The target was an antitoxin Xre/MbcA/ParS-like toxin-binding domain-containing protein from Alphaproteobacteria: MQATETGAVSEARRIAKFMGLSDWAKVDDLALVERVAKGFPVKTATVVIERIDPQGKFVRATDIIPKSTLHRRKHALTKDESEKVWALSKVFYEVLKIYHDDAGRAARFMIQEHPMLGGRTPIDLAKESIAGADLVLKLLAKADAGVAA

The starting design was a 92-residue minibinder: MSERVERLKRRLGQRFPILGRADIFDAEALLRQLVKAAKSGDPEEASEAIRELAEVLGFDPEDLARLDVEEVEELQREFMRLFMERLARASR

A model of the two together, with the target as the first chain:
């Protein structure tokens, strides 16, 4: 119980830190639900996209949120936009773990077509919808050779 | 002669269960790259894929280099069969 609970809190906190949330240290699963409902700061989308694709080669913030939203730095993302940013962050963070924080290899995985994803790429699925991101996460979990820890 | 690909398929079956996720995804992509390079006749692209794939799968690069397009496709089909089997087991 303690190890699983600590691991779950630590992972959400680490993803929140990856996203550049200023209060990341206080994030757990419940706090995350509330922050998504309120909407992340608009800059969160640009921070996440820059960390995933610093050269702008395969994903842009406008793939996820309207251009007009990016220009209104005072506004929060909508709930739907925040869910997409969170889902994309979660996928890429999990891929980073698999590749031992090698961002280049993680990015390579994200842009490759996978037969197991119907010939789609992880980045296209994850940025398209929550369901697409969940499909990628399920593939990553199913491909694990060992027992789920 | 054609026994070479059958030996590689057997070795793949022995190796596959011990591959981690990164290696499985890398090998899948490298096999697709190798098939594509073999069909297009791009020897430099094929050589790069062969080196990396041999390292991941624990094969001798020469054994991969001697395969023709159809034999590479057969190896790819066997890899995908094993991968699909793993995913099906995880879903049960």
């Amino acid at each position: 119980m303690q190890a699983t609970e600590t691991g779950a809190v630590s992972e959400a906190r680490r993803i929140a830190k990856f996203m550049g949330l200023s209060d990341w240290a206080k994030v757990d699963d419940l706090a995350l639900v509330e922050r998504v409902a309120k909407g992340f700061p608009v800059k969160t989308a640009t921070v996440v996209i820059e960390r995933i694709d610093p050269q702008g080669k395969f994903v842009r913030a406008t793939d996820i949120i309207p251009k007009s939203t990016l220009h209104r730095r005072k506004h929060a993302l909508t709930k739907d936009e925040s869910e997409k940013v969170w889902a994309l962050s979660k996928v890429f963070y999990e891929v980073l773990k698999i590749y031992h924080d090698d961002a280049g290899r993680a990015a390579r995985f994200m842009i490759q077509e996978h037969p197991m994803l119907g010939g789609r790429t992880p980045i296209d699925l994850a940025k398209e919808s929550i369901a697409g991101a969940d499909l990628v996460l399920k593939l990553l979990a199913k491909a694990d050779a060992g027992v789920a820890a | 002669m054609s026994e070479r690909v059958e030996r590689l398929k057997r070795r793949l079956g022995q190796r596959f269960p011990i591959l981690g996720r990164a290696d499985i995804f890398d090998a899948e992509a490298l096999l697709r790259q190798l098939v594509k390079a073999a069909k297009s006749g791009d020897p430099e692209e094929a050589s790069e894929a062969i080196r990396e794939l041999a390292e991941v799968l624990g094969f001798d690069p020469e054994d991969l280099a001697r395969l023709d397009v159809e034999e590479v496709e057969e190896l790819q089909r066997e890899f995908m069969r094993l991968f699909m089997e793993r995913l099906a087991r995880a879903s049960r």

The site combined a largely hydrophobic helical surface (Ile98, Tyr99, Phe109, Leu139, Leu140 and Ala143) with the charged Arg105 and Lys142 and a loop running from Gln112 to Met116. The binder approached it with helices 2 and 5. All structures and effects described here were computed, and none was measured by experiment.

## Variant 1: positions 21 and 80

With arginine 21 changed to proline and methionine 80 to isoleucine, predicted binding was stronger than for the starting design. In helix 2, Pro21 gave up arginine's salt bridge to target Glu94 and hydrogen bond to the Leu140 backbone, but kept Ile98, Ala143 and Asp144 and added Val147. In helix 5, Ile80 met target Pro115 and Met116, as methionine had. A compact ring may suit this mostly nonpolar patch, though neither substitution could be credited alone. Both were carried forward.

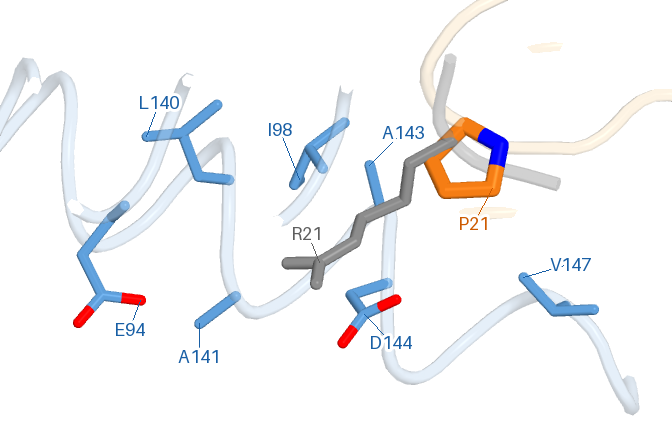
Arginine 21 to proline near target Glu94, Ile98 and Val147, with the old side chain gray, the new one orange and target residues blue. Each close-up shows one of several predicted models, with close polar atoms joined by dashes; some don't hold up in repeat predictions, and the text doesn't count them.

## Variant 2: positions 22 and 25

Once alanine 22 became proline and phenylalanine 25 became tryptophan, both in helix 2, the modelled interaction was about as strong as in the best design so far. Trp25 extended its contacts to target Met116. Pro22, lacking an amide hydrogen, lost the backbone hydrogen bond to target Tyr99. Gain and loss may have cancelled, and neither substitution was kept.

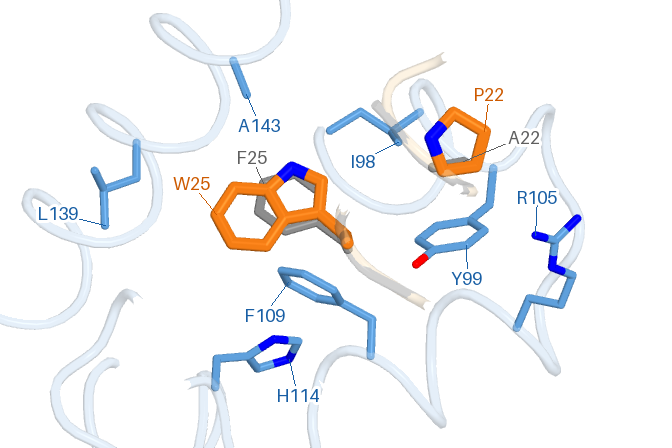
Alanine 22 to proline and phenylalanine 25 to tryptophan, with target Tyr99 and Phe109.

## Variant 3: positions 5 and 25

Changing valine 5 to leucine and phenylalanine 25 to leucine gave a large predicted gain in affinity. Position 5, in helix 1, had no lasting target contact either way. Leu25 let go of target Leu140 but stayed against Phe109, Leu139 and Ala143, while binder Phe83 gained Leu139 and Lys142. The smaller residue may have let the helices settle more closely, although Leu5 could have contributed indirectly. The pair entered the best design so far.

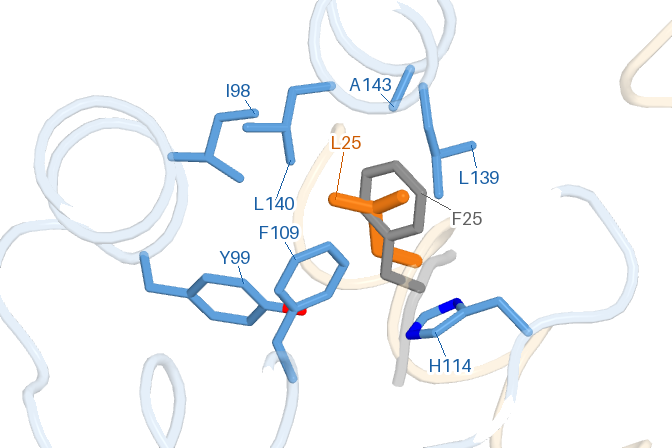
Phenylalanine 25 to leucine among target Phe109, Leu139, Leu140 and Ala143.

## Variant 4: position 26

With aspartate 26 changed to glutamate, predicted binding was much weaker. Aspartate had rested against target Tyr99, hydrogen-bonded to it and formed a salt bridge with Arg105. Glutamate kept only the bridge, and binder Asp23 lost its own link to Arg105. The extra methylene probably put the carboxylate out of register, so Asp26 stayed.

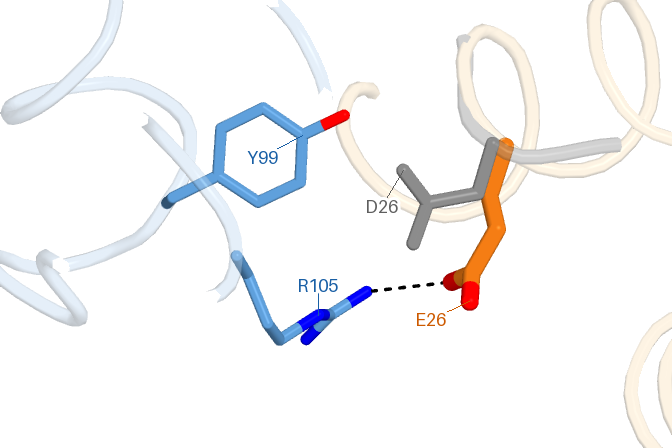
Aspartate 26 to glutamate beside target Tyr99 and Arg105.

## Variant 5: position 28

Once glutamate 28 in helix 2 became leucine, the computed interaction remained essentially unaltered. Glutamate had lain along target His114, Pro115 and Met116, hydrogen-bonding to His114 and the Met116 backbone. Leucine retained only nonpolar contact with His114 and Pro115. That may have sufficed because leucine does not pay the cost of stripping water from a charge. Glu28 was retained.

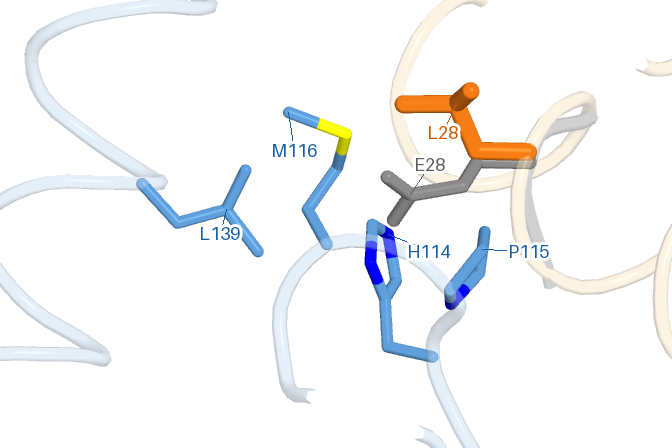
Glutamate 28 to leucine beside target His114, Pro115 and Met116.

## Variant 6: position 25

Changing leucine 25 to tryptophan brought a predicted loss in affinity. The indole added target Met116 and Leu140, but binder Pro21 lost Ala143 and Asp144, and binder Ala29 lost His114. The bulky ring seemed to gain contact at its neighbours' expense, and Leu25 stayed.

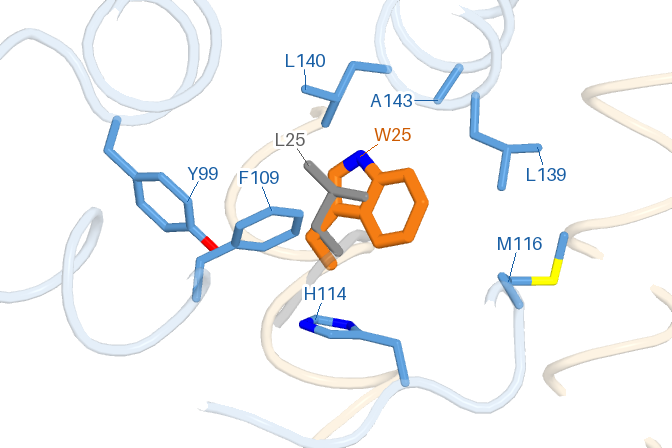
Leucine 25 to tryptophan among target Phe109, Met116 and Leu140.

## Variant 7: position 32

With arginine 32 in helix 2 changed to serine, predicted binding matched the best design so far. Arginine had formed a salt bridge with target Glu113 and touched Pro115 and Gly119, whereas serine reached only Pro115. The bridge apparently contributed little, as is common where water competes for charges. Serine was not adopted.

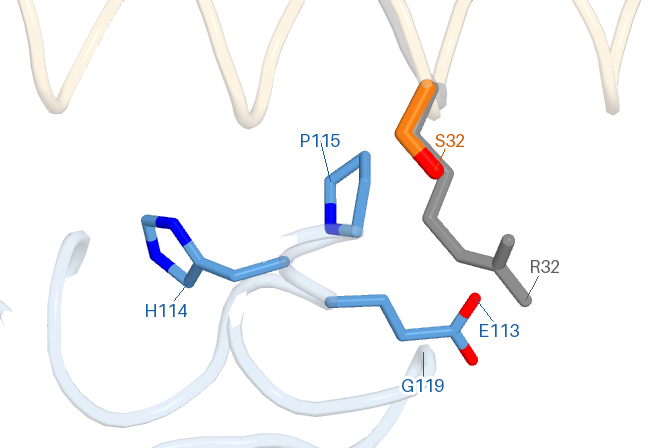
Arginine 32 to serine near target Glu113, Pro115 and Gly119.

## Variant 8: positions 25 and 29

Once leucine 25 reverted to phenylalanine and alanine 29 became proline, the modelled interaction weakened sharply. Phe25 regained target Leu140. Pro29 kept Gln112 but lost His114, as did binder Glu28. Proline may have distorted helix 2 and phenylalanine may have crowded the interface, but their effects could not be separated. Both were dropped.

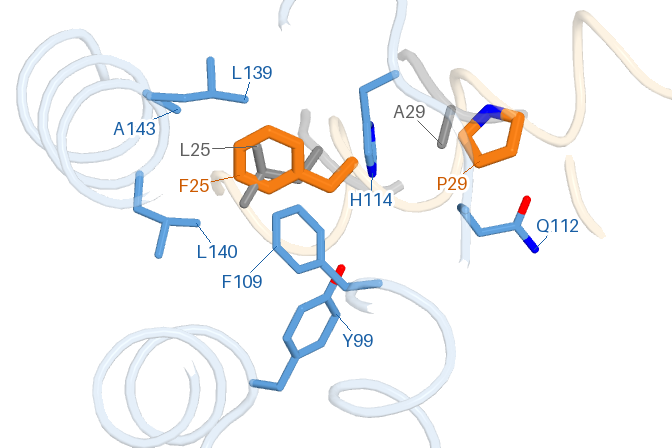
Leucine 25 to phenylalanine and alanine 29 to proline, with target Phe109, Gln112 and His114.

## Variant 9: position 86

Changing arginine 86 in helix 5 to tryptophan produced a large predicted loss in affinity. Tryptophan preserved the contact and backbone hydrogen bond with target Gly146 and added Val147, while binder Ile80 lost Met116. These modest shifts did not explain so large an effect. Arg86 stayed.

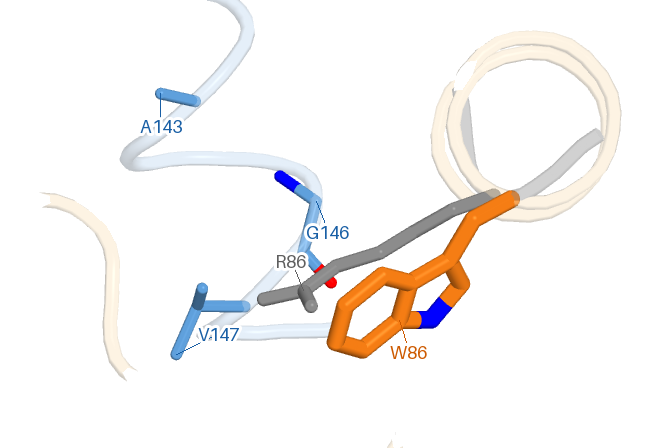
Arginine 86 to tryptophan beside target Gly146 and Val147.

## Variant 10: position 28

With glutamate 28 changed to aspartate, predicted binding was much weaker. Aspartate still hydrogen-bonded to target His114, but no longer lay against it or bonded to the Met116 backbone. Binder Ile80 also left the loop, though it had done so harmlessly with Leu28. The shorter side chain perhaps buried a charge without satisfying it, and was not kept.

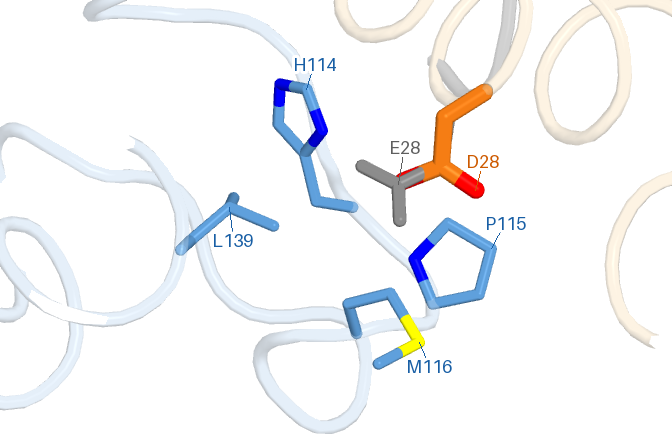
Glutamate 28 to aspartate beside target His114 and Met116.

## Variant 11: position 22

Once alanine 22 became leucine, the computed interaction weakened greatly. Alanine had sat against target Tyr99, but with leucine the binder could not be placed reliably. Since the compact proline had been tolerated in variant 2, lack of room was a plausible cause. Ala22 stayed.

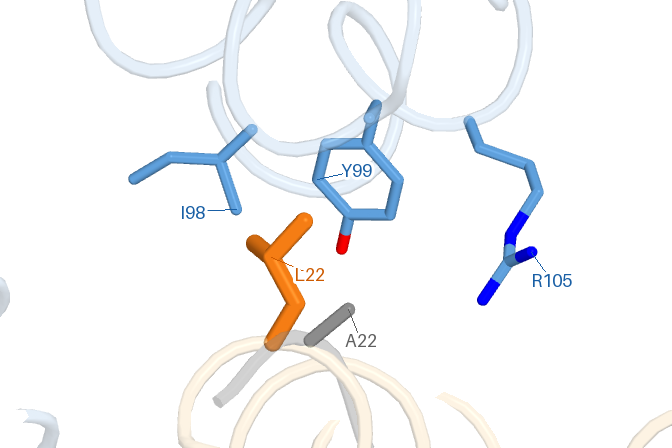
Alanine 22 to leucine near target Ile98 and Tyr99.

## Variant 12: position 29

Changing alanine 29 to glycine made no real difference to predicted affinity. Alanine's methyl group had met target Gln112 and His114, whereas glycine only grazed the loop. A new hydrogen bond from binder Gln33 to Gln112 may have compensated. Ala29 was retained.

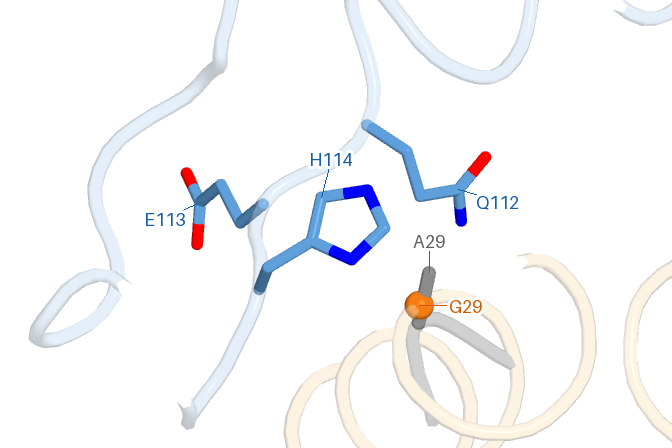
Alanine 29 to glycine beside target Gln112, Glu113 and His114.

## Variant 13: positions 33 and 76

With glutamine 33 changed to phenylalanine and glutamine 76 to tyrosine, predicted binding was weaker. Both glutamines had been at the fringe of the interface. Phe33 found no lasting partner, and Tyr76 settled against target Pro115 while binder Ile80 lost that contact. Tyrosine may simply have displaced a neighbour, but the loss could not be assigned to either substitution. Neither was kept.

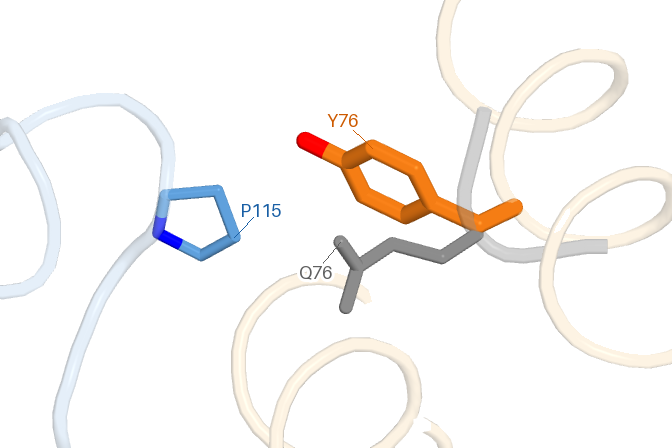
Glutamine 76 to tyrosine beside target Pro115.

## Variant 14: position 28

Once glutamate 28 became arginine, the modelled interaction weakened severely, and no trustworthy binding arrangement emerged. Arginine is longer and donates hydrogen bonds, so it was probably a poor match where glutamate had accepted them from the target loop. It was discarded.

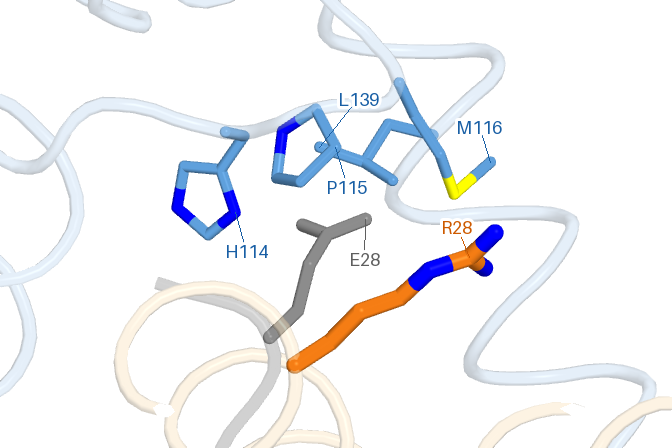
Glutamate 28 to arginine near target His114, Pro115 and Met116.

## Variant 15: position 28

Changing glutamate 28 to isoleucine gave a predicted loss in affinity. Isoleucine made neither hydrogen bond and touched only target Pro115. Leucine had also reached His114, which suggested that branching next to the backbone gave the wrong shape here. Glu28 stayed.

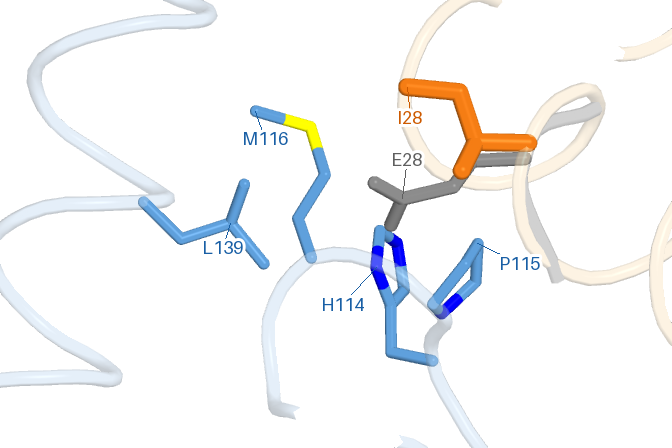
Glutamate 28 to isoleucine beside target His114 and Pro115.

## Variant 16: positions 21 and 28

With proline 21 changed to tryptophan and glutamate 28 to asparagine, predicted binding was much weaker. The complex was too uncertain for contacts to be read. Tryptophan may have overfilled the patch around target Ala143 and Val147, or asparagine may have shared aspartate's short reach. Both were dropped.

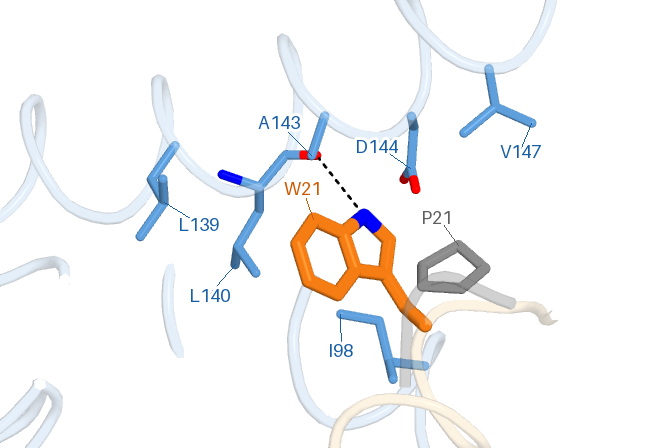
Proline 21 to tryptophan near target Ile98, Ala143 and Val147.

## Variant 17: position 87

Once leucine 87 in helix 5 became alanine, the computed interaction strengthened. Both residues touched only target Lys142. Binder Ala90 gained Ala145, while binder Glu28 stopped lying against His114 but kept its hydrogen bond. Removing bulk may have let the end of helix 5 approach the target more closely. Ala87 was carried forward.

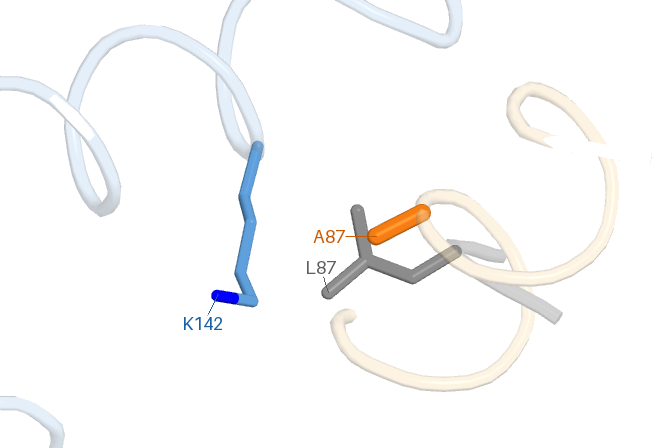
Leucine 87 to alanine beside target Lys142.

## The resulting design

Variant 17 was the best overall, carrying Leu5, Pro21, Leu25, Ile80 and Ala87. Its interface was modelled with confidence, and its predicted binding was far stronger than at the start.

Its sequence was: MSERLERLKRRLGQRFPILGPADILDAEALLRQLVKAAKSGDPEEASEAIRELAEVLGFDPEDLARLDVEEVEELQREFIRLFMERAARASR

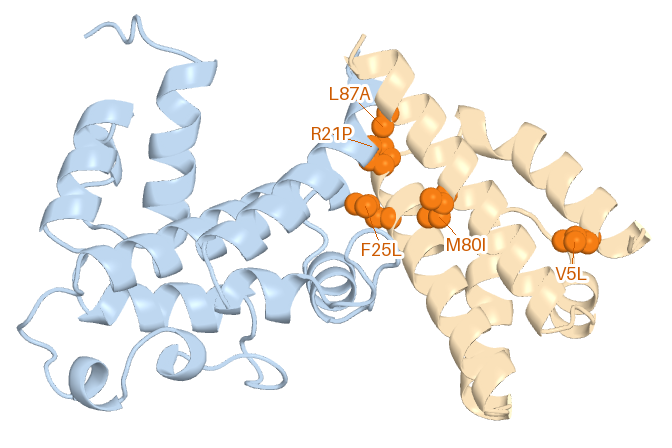
The final complex, with the target pale blue, the binder pale orange and side chains that differ from the start as orange spheres.

For this target, the predictions favored close fit over added bulk. Binder helix 2 carried much of the interface: compact residues at 21 and 22, leucine at 25 against target Phe109, Leu139 and Ala143, and aspartate at 26 for Tyr99 and Arg105. Position 28 suited glutamate, or equally leucine, against the His114 loop, while positions 29 and 32 tolerated smaller residues. In helix 5, the favored design placed hydrophobic Ile80, Phe83 and Met84 against target Met116, with arginine at 86 and alanine at 87.

The predictions argued against leucine at 22, tryptophan at 25 or 86, glutamate at 26, and aspartate, arginine or isoleucine at 28. Tryptophan at 21, asparagine at 28, proline at 29 and aromatics at 33 and 76 were also disfavored, though only as members of pairs.